A leucine set in a loop between two cysteines marks this site on Recombination enhancement, RecA-dependent nuclease. Beside it, a helix offers both greasy and charged side chains. Our binder is a nanobody, and its residues are numbered sequentially along the chain, as are the target's, rather than by an antibody scheme. Nothing here is measured: every structure and binding effect is a computational prediction.

The target, possibly one domain of the full protein: MVRKKKSVLTSDWEFCYLCGQQAECTHHVFGGSRRRTSTAEGFQVPLCNRCHNMSDNSVHFNRALELDLKQRCQAAYEKKHTREEFIKLIGRNYLE

The starting nanobody: EVQLVESGGGLVQAGGSLRLSCVASGITLSNFYQAWYRQPPGNERDWVATIFNDLTEYADSVKGRFTVSRDNAKNTLYLQMNSLEPEDTATYYCWDAEHRIWGQGTLVTVSS

Predicted complex (target, then binder):
Amino acid sequence: MVRKKKSVLTSDWEFCYLCGQQAECTHHVFGGSRRRTSTAEGFQVPLCNRCHNMSDNSVHFNRALELDLKQRCQAAYEKKHTREEFIKLIGRNYLE
Amino acid sequence: EVQLVESGGGLVQAGGSLRLSCVASGITLSNFYQAWYRQPPGNERDWVATIFNDLTEYADSVKGRFTVSRDNAKNTLYLQMNSLEPEDTATYYCWDAEHRIWGQGTLVTVSS
Repeated sequence: MVRKKKSVLTSDWEFCYLCGQQAECTHHVFGGSRRRTSTAEGFQVPLCNRCHNMSDNSVHFNRALELDLKQRCQAAYEKKHTREEFIKLIGRNYLE
Repeated sequence: EVQLVESGGGLVQAGGSLRLSCVASGITLSNFYQAWYRQPPGNERDWVATIFNDLTEYADSVKGRFTVSRDNAKNTLYLQMNSLEPEDTATYYCWDAEHRIWGQGTLVTVSS
């Protein structure tokens, strides 16, 4: 049995976080140099390929959706940590 | 009780129009991701349309004929379906990603 991945946004790894259809990949909300941090802190969600990068409303082609997911991750992190801790971890504040 | 309830389906002649409603209760529809899906008889559930904030997207088979919208004051998601074809016959479901819930579906039958 494959070990479940960590996410601060959902416990359901079978279905796409956005559309509810079968998950096909893992989206790291903070990518690039922050990808390892996203894995470690659970700033990641399951997505189907359409919601990942194959539609205008996918996370890769919809900047407002990308920003919304980053804000949700910061809000979840700040339930147990300070904003200053988040900024040190990610390098930017996404909340007011 | 938390639920999404679709209505407005029925029997319609090809070329006709219907407006589907999806009313949320026990929760408030946010500007986050909502969608319409449909399941033709004996087939898998297919994506139809998506709305996030004021941005919309449509499956190629319905583009130009269907319009998704949300009225936050009425806590309702809509699907306006024009120029209906027999291939549009399906049970239509709404989906709210914020709360991860499906509606029960409303049947649309398009006769030739």

In the starting model, the binder's F32, Y33, W95 and A97 gather around target L18. Binder F52 rests on the helix, while binder E57, E98 and R100 form salt bridges with target R50, R72 and D12, respectively. All swaps are in the binder, and each design is compared with the parent sequence, the best so far.

What does F32Y/L55I do, with a swap in CDR1 and another in CDR2?

Prediction: It binds far more weakly. The parent's F32 nestles among target Y17, L18, L65, D68 and R72, whereas binder L55 only grazes the target. A hydroxyl may be awkward in that pocket, but the design has no reliable pose to inspect.

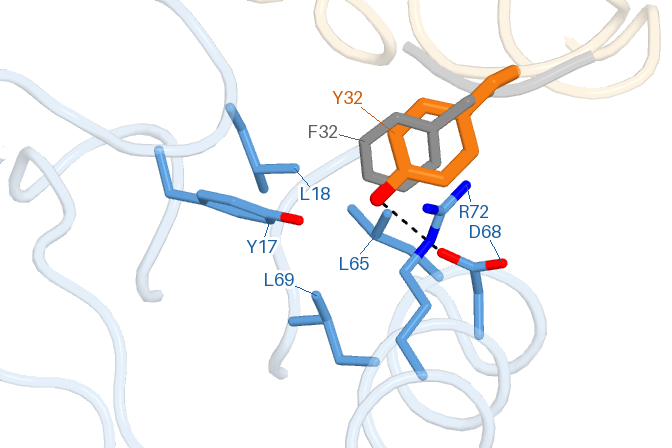
F32Y beside target Y17, L18, D68 and R72, with the old side chain gray, the new one orange and target residues blue. Only one of the repeated predictions is pictured each time, with dashes for its possible hydrogen bonds; the text goes by what most predictions agree on, which may be fewer bonds.

How about a larger ring and a reversed charge, F32W/E57K?

Prediction: Computed binding is about unchanged, so the parent stays. W32 keeps target Y17, L18 and R72, and hydrogen-bonds to D68. Binder K57 gives up the salt bridge to target R50 but hydrogen-bonds to target N57 and lies against F61. Gains and losses may cancel.

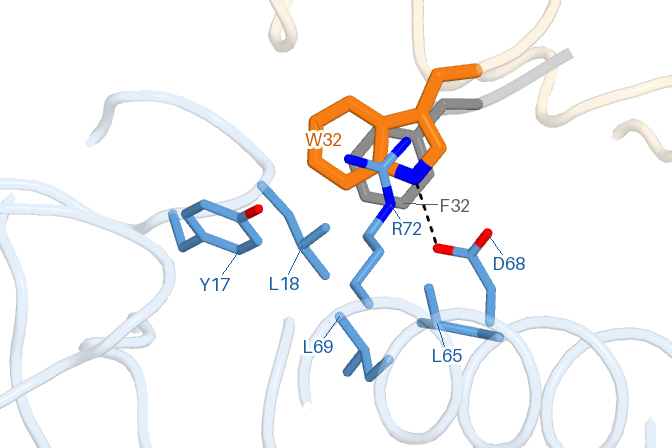
F32W with target Y17, L18, D68 and R72.

What happens with F52Y/E98R, in CDR2 and CDR3?

Prediction: The modelled interface deteriorates sharply, leaving no dependable pose. Binder F52 ordinarily lies on target N62, A64 and L65, and E98 pairs with target R72. Arginine would turn that attraction into repulsion, though the added hydroxyl may also contribute.

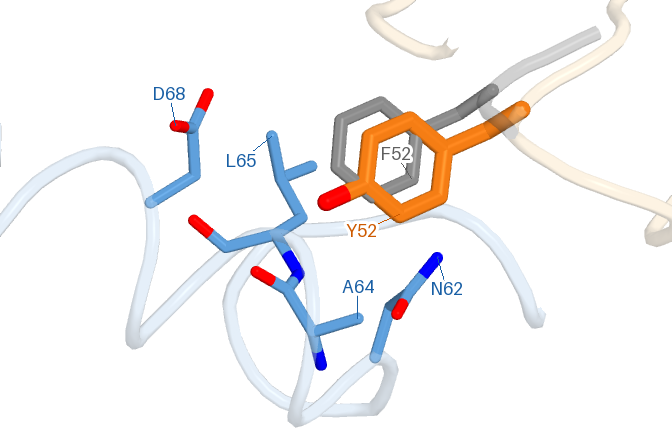
F52Y with target N62, A64, L65 and D68.

Where does F32I/E57Y take us?

Prediction: Computed binding goes far down, and the binder's placement becomes uncertain. Isoleucine lacks the flat face that F32 presents to its pocket. Tyrosine cannot reproduce the salt bridge from binder E57 to target R50, and may disturb its hydrogen bonds to target S55, D56 and N57.

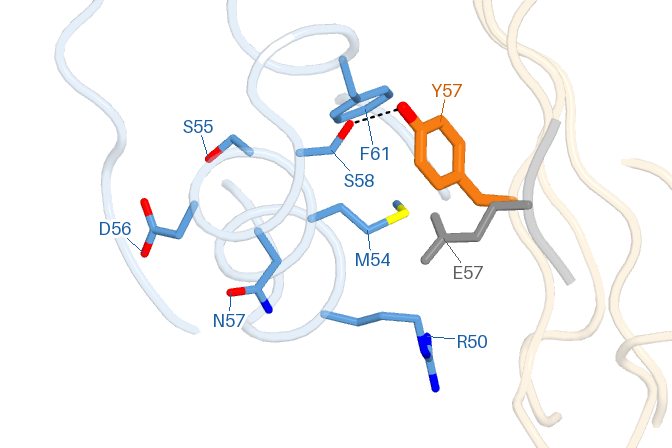
E57Y with target R50, S55, D56 and N57.

Suppose we add aromatic rings through L55F/R100Y?

Prediction: This design binds much worse, with no trustworthy pose. Binder L55 has little contact to lose, but R100 pairs with target D12 and hydrogen-bonds to the backbone of C16 and Y17. Losing that charged hydrogen-bond donor is the likelier cost.

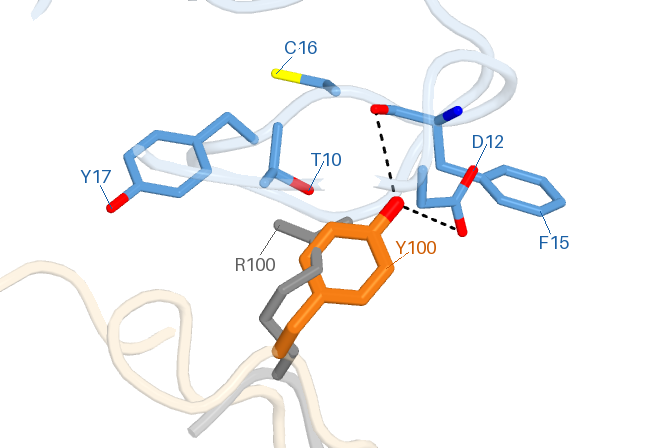
R100Y with target D12, F15, C16 and Y17.

What should we expect from F52D/A97L?

Prediction: Binding is far weaker, and no clear pose emerges. Aspartate puts a charge where binder F52 covers the nonpolar A64 and L65 of the target. Leucine adds bulk where binder A97 already touches target L18. Either could be responsible.

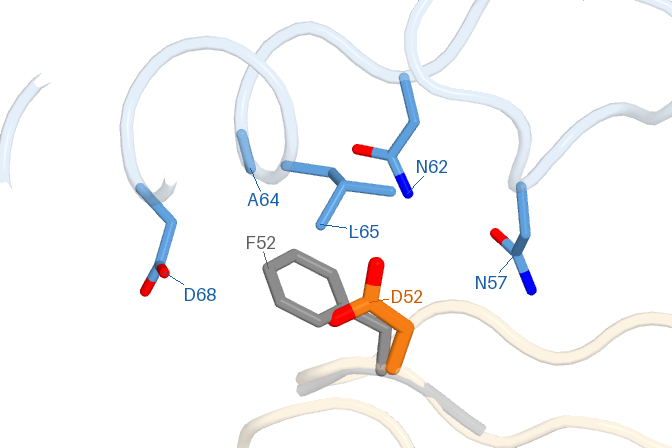
F52D laid onto the parent's pose, near target A64, L65 and D68.

How do the smaller side chains of F32L/E57D fare?

Prediction: The modelled interface deteriorates greatly and loses its defined pose. Leucine is still greasy, but may underfill the space between target L18 and R72. Aspartate keeps the charge of binder E57 with less reach toward target R50.

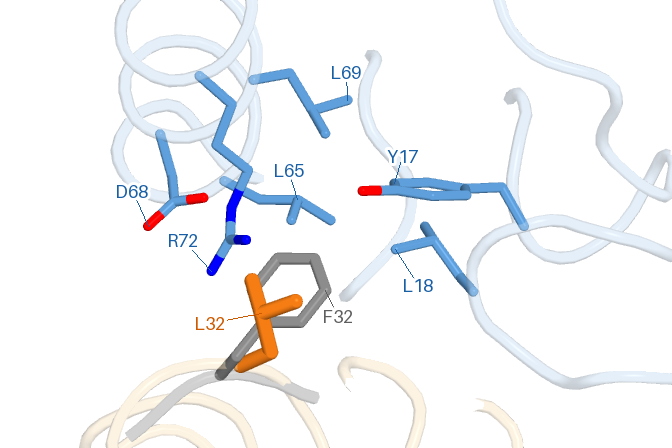
F32L laid onto the parent's pose, among target Y17, L18, D68 and R72.

And if that leucine has a different partner, in F32L/R100K?

Prediction: It too binds far more weakly, without a convincing pose. Lysine could still attract target D12, but lacks the forked tip with which arginine also engages the loop backbone. The recurrence casts suspicion on F32L without isolating it.

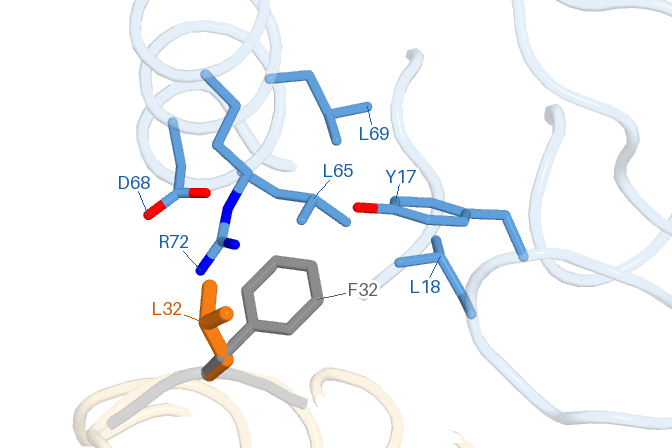
F32L overlaid on the parent's pose, near target L18, L65 and R72.

What comes of F32Y/Y58W, with the second swap in CDR2?

Prediction: Computed binding goes down. Binder Y32 hydrogen-bonds to target D68 but no longer rests on Y17. Binder position 58, previously without a lasting contact, only brushes target R50. Some contacts appear elsewhere, so the contacts alone do not fully explain the decline.

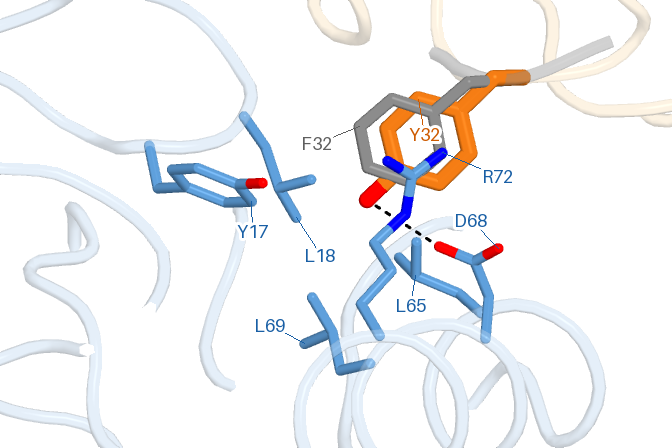
F32Y among target Y17, L18, L65, D68 and R72.

Now consider F32I/L55G: what follows?

Prediction: The design binds worse. Binder I32 merely skims target D68 and R72, and G55 makes no persistent contact. The nanobody shifts, picking up target M54, H60 and F61 while its framework Y37 lets go of C19 and Q21. The ring at 32 may help hold the original orientation.

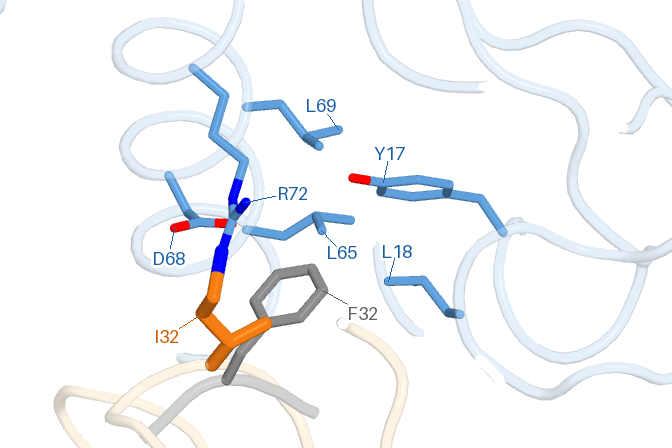
F32I with target Y17, L18, D68 and R72.

What if CDR2 becomes more polar, through F52Q/L55D?

Prediction: Computed binding drops steeply, with no credible pose. Glutamine replaces the binder ring covering target A64 and L65, and aspartate brings a charge near the same surface. Both are costly to strip of water, which plausibly disfavors them here.

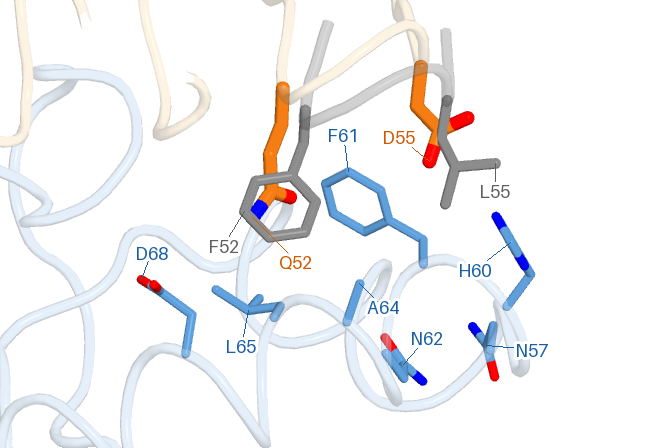
F52Q/L55D with target N57, F61, A64, L65 and D68.

How does the conservative pair Y33F/E57D compare?

Prediction: It binds about as well as the parent, which we keep. Binder F33 retains target L18 and trades C19 for N57 and L65. Binder D57 only grazes its former partners. The R50 salt bridge thus seems dispensable, unless the new packing compensates for it.

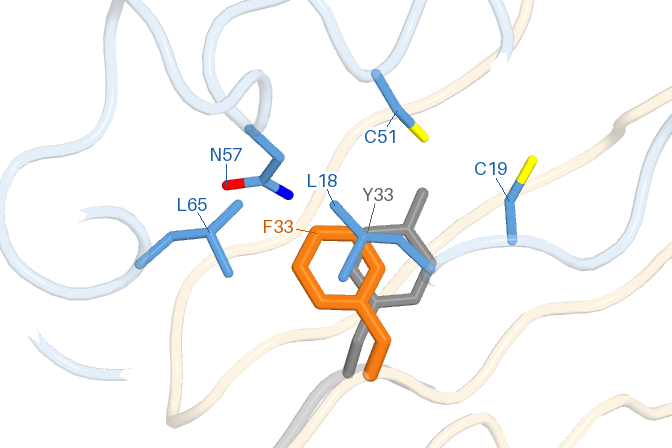
Y33F with target L18, C19, N57 and L65.

What does CDR2 make of N53K/L55F?

Prediction: The design binds more tightly and becomes the parent sequence. Binder F55 settles on target A64, where leucine only skimmed N57 and N62. Binder K53 lightly touches target A64 and D68, where asparagine had no stable contact. Broader cover of the helix and a favorable charge could both help. The result also points toward R100Y as the trouble in L55F/R100Y.

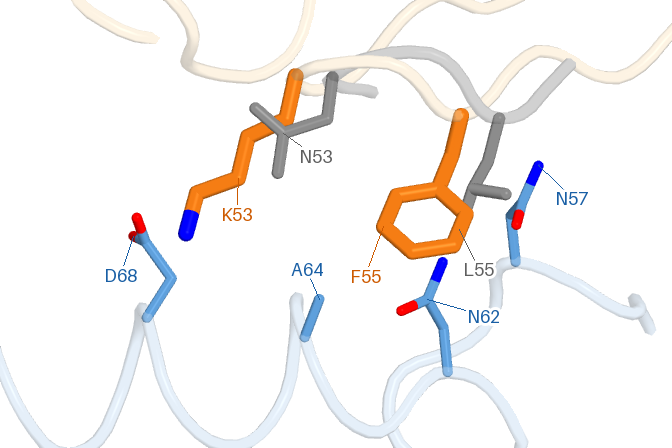
N53K/L55F with target N57, N62, A64 and D68.

On this parent, what is the effect of E98W/R100D in CDR3?

Prediction: The modelled interface deteriorates severely, and no reliable pose remains. Tryptophan removes the binder's negative partner for target R72, while aspartate places a like charge by target D12. Neither CDR3 salt bridge can survive.

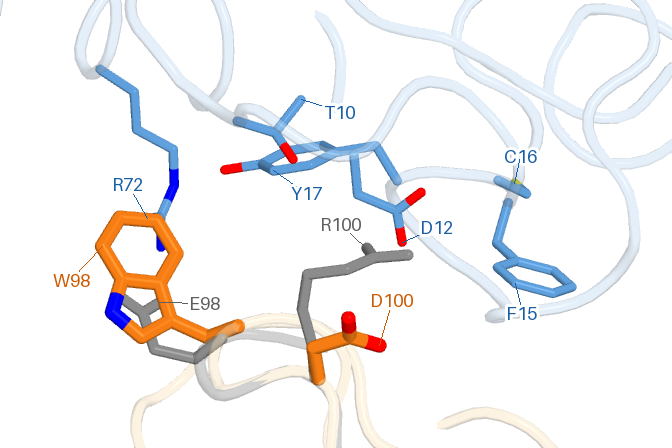
E98W/R100D laid onto the parent's pose, with target D12, C16, Y17 and R72.

What about enlarging both CDR1 rings with F32Y/Y33W?

Prediction: Computed binding goes down a long way. Binder Y32 keeps target D68 and R72 but loses Y17, L18 and L69. Binder W33 holds L18 and C19 and adds target C51. That addition apparently cannot offset the poorer seating of its neighbor.

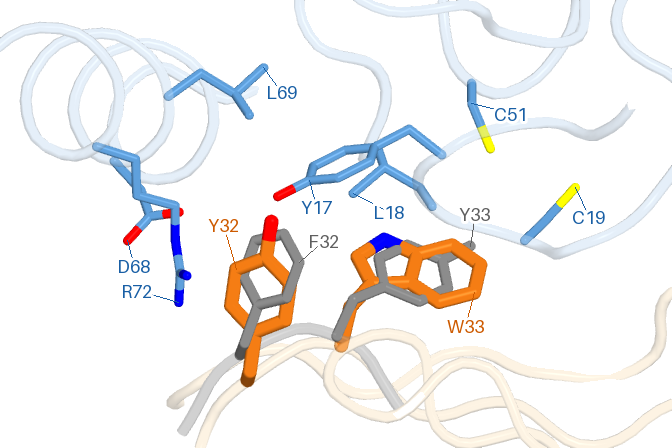
F32Y/Y33W with target Y17, L18, C19, C51 and R72.

How does the binder respond to F52Y/E57P?

Prediction: It binds much more weakly. Binder Y52 gains a hydrogen bond to target D68 but leaves A64. Proline loses the hydrogen bonds that binder E57 makes to target S55, D56 and N57, and may distort CDR2. Packing by binder F32, F55 and A97 also thins, suggesting that the disturbance spreads.

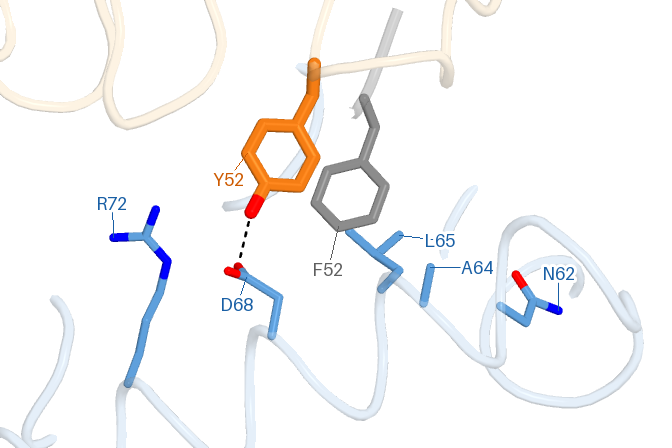
F52Y with target A64, L65, D68 and R72.

Which way does F52L/R100H move things?

Prediction: Binding is far worse, and the pose is unresolved. Leucine offers the target helix less surface than binder F52 does. Histidine is shorter than arginine and mostly uncharged, so it probably cannot span target D12 and the loop backbone.

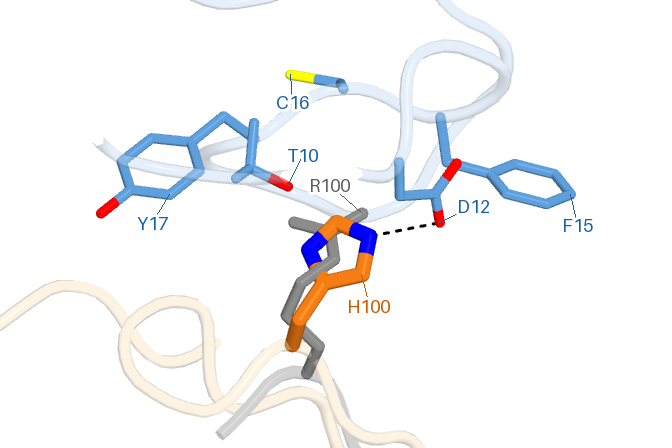
R100H with target D12, F15, C16 and Y17.

What happens when Y33F/E57K brings together two swaps seen separately?

Prediction: The modelled interface improves, and this becomes the parent sequence. Binder F33 leaves target C19 and joins L18 to F61 and L65. Binder K57 hydrogen-bonds to target N57 and lies on F61, despite the like charge of nearby R50. Binder F52 also reaches F61, F55 reaches H60, and K53 forms a salt bridge with D68. Closer packing around F61 may explain the gain, though neither swap is tested alone.

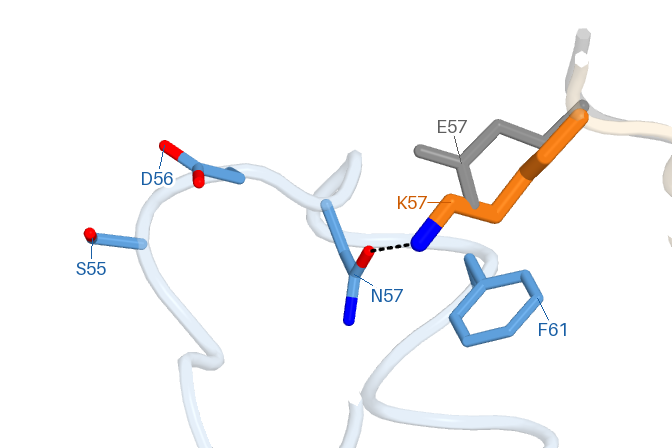
E57K with target S55, D56, N57 and F61.

What do the flexible side chains of F32Q/F52M bring?

Prediction: Computed binding falls heavily, with no dependable pose. Glutamine removes the binder's ring between target L18 and R72, and methionine removes the one against F61, A64, L65 and D68. Flexible chains probably fill these spaces less well.

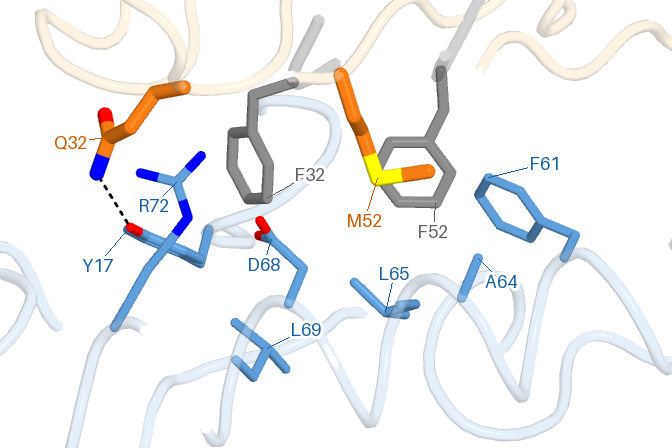
F32Q/F52M with target Y17, F61, L65, D68 and R72.

The best design overall carries Y33F/N53K/L55F/E57K. It has a confidently modelled interface and is predicted to bind far more tightly than the starting nanobody.

Its sequence: EVQLVESGGGLVQAGGSLRLSCVASGITLSNFFQAWYRQPPGNERDWVATIFKDFTKYADSVKGRFTVSRDNAKNTLYLQMNSLEPEDTATYYCWDAEHRIWGQGTLVTVSS

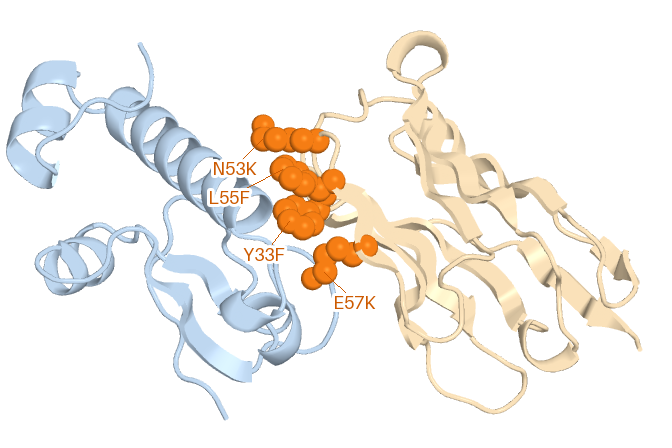
The final complex, with the target pale blue, the binder pale orange and side chains that differ from the start as orange spheres.

So what does this target want? The predictions favor aromatic cover from target L18 across to F61, A64 and L65, supplied by phenylalanines at binder 32, 33, 52 and 55. Tryptophan at 32 appears tolerable. Along the target's L18 to Q21 stretch, binder Y37, W95, A97 and W102 provide packing, with Y37 and W95 adding backbone hydrogen bonds.

Around this core, the predictions favor E98 facing target R72, R100 engaging D12 and the loop backbone, and K53 facing D68. Binder position 57 need not be acidic: lysine fits, with its chain on target F61 and a hydrogen bond to target N57.

They disfavor designs with tyrosine or nonaromatic residues at 32 and 52, or with replacements for E98 and R100. Because every swap comes with a partner, these preferences are inferences from the pattern across designs.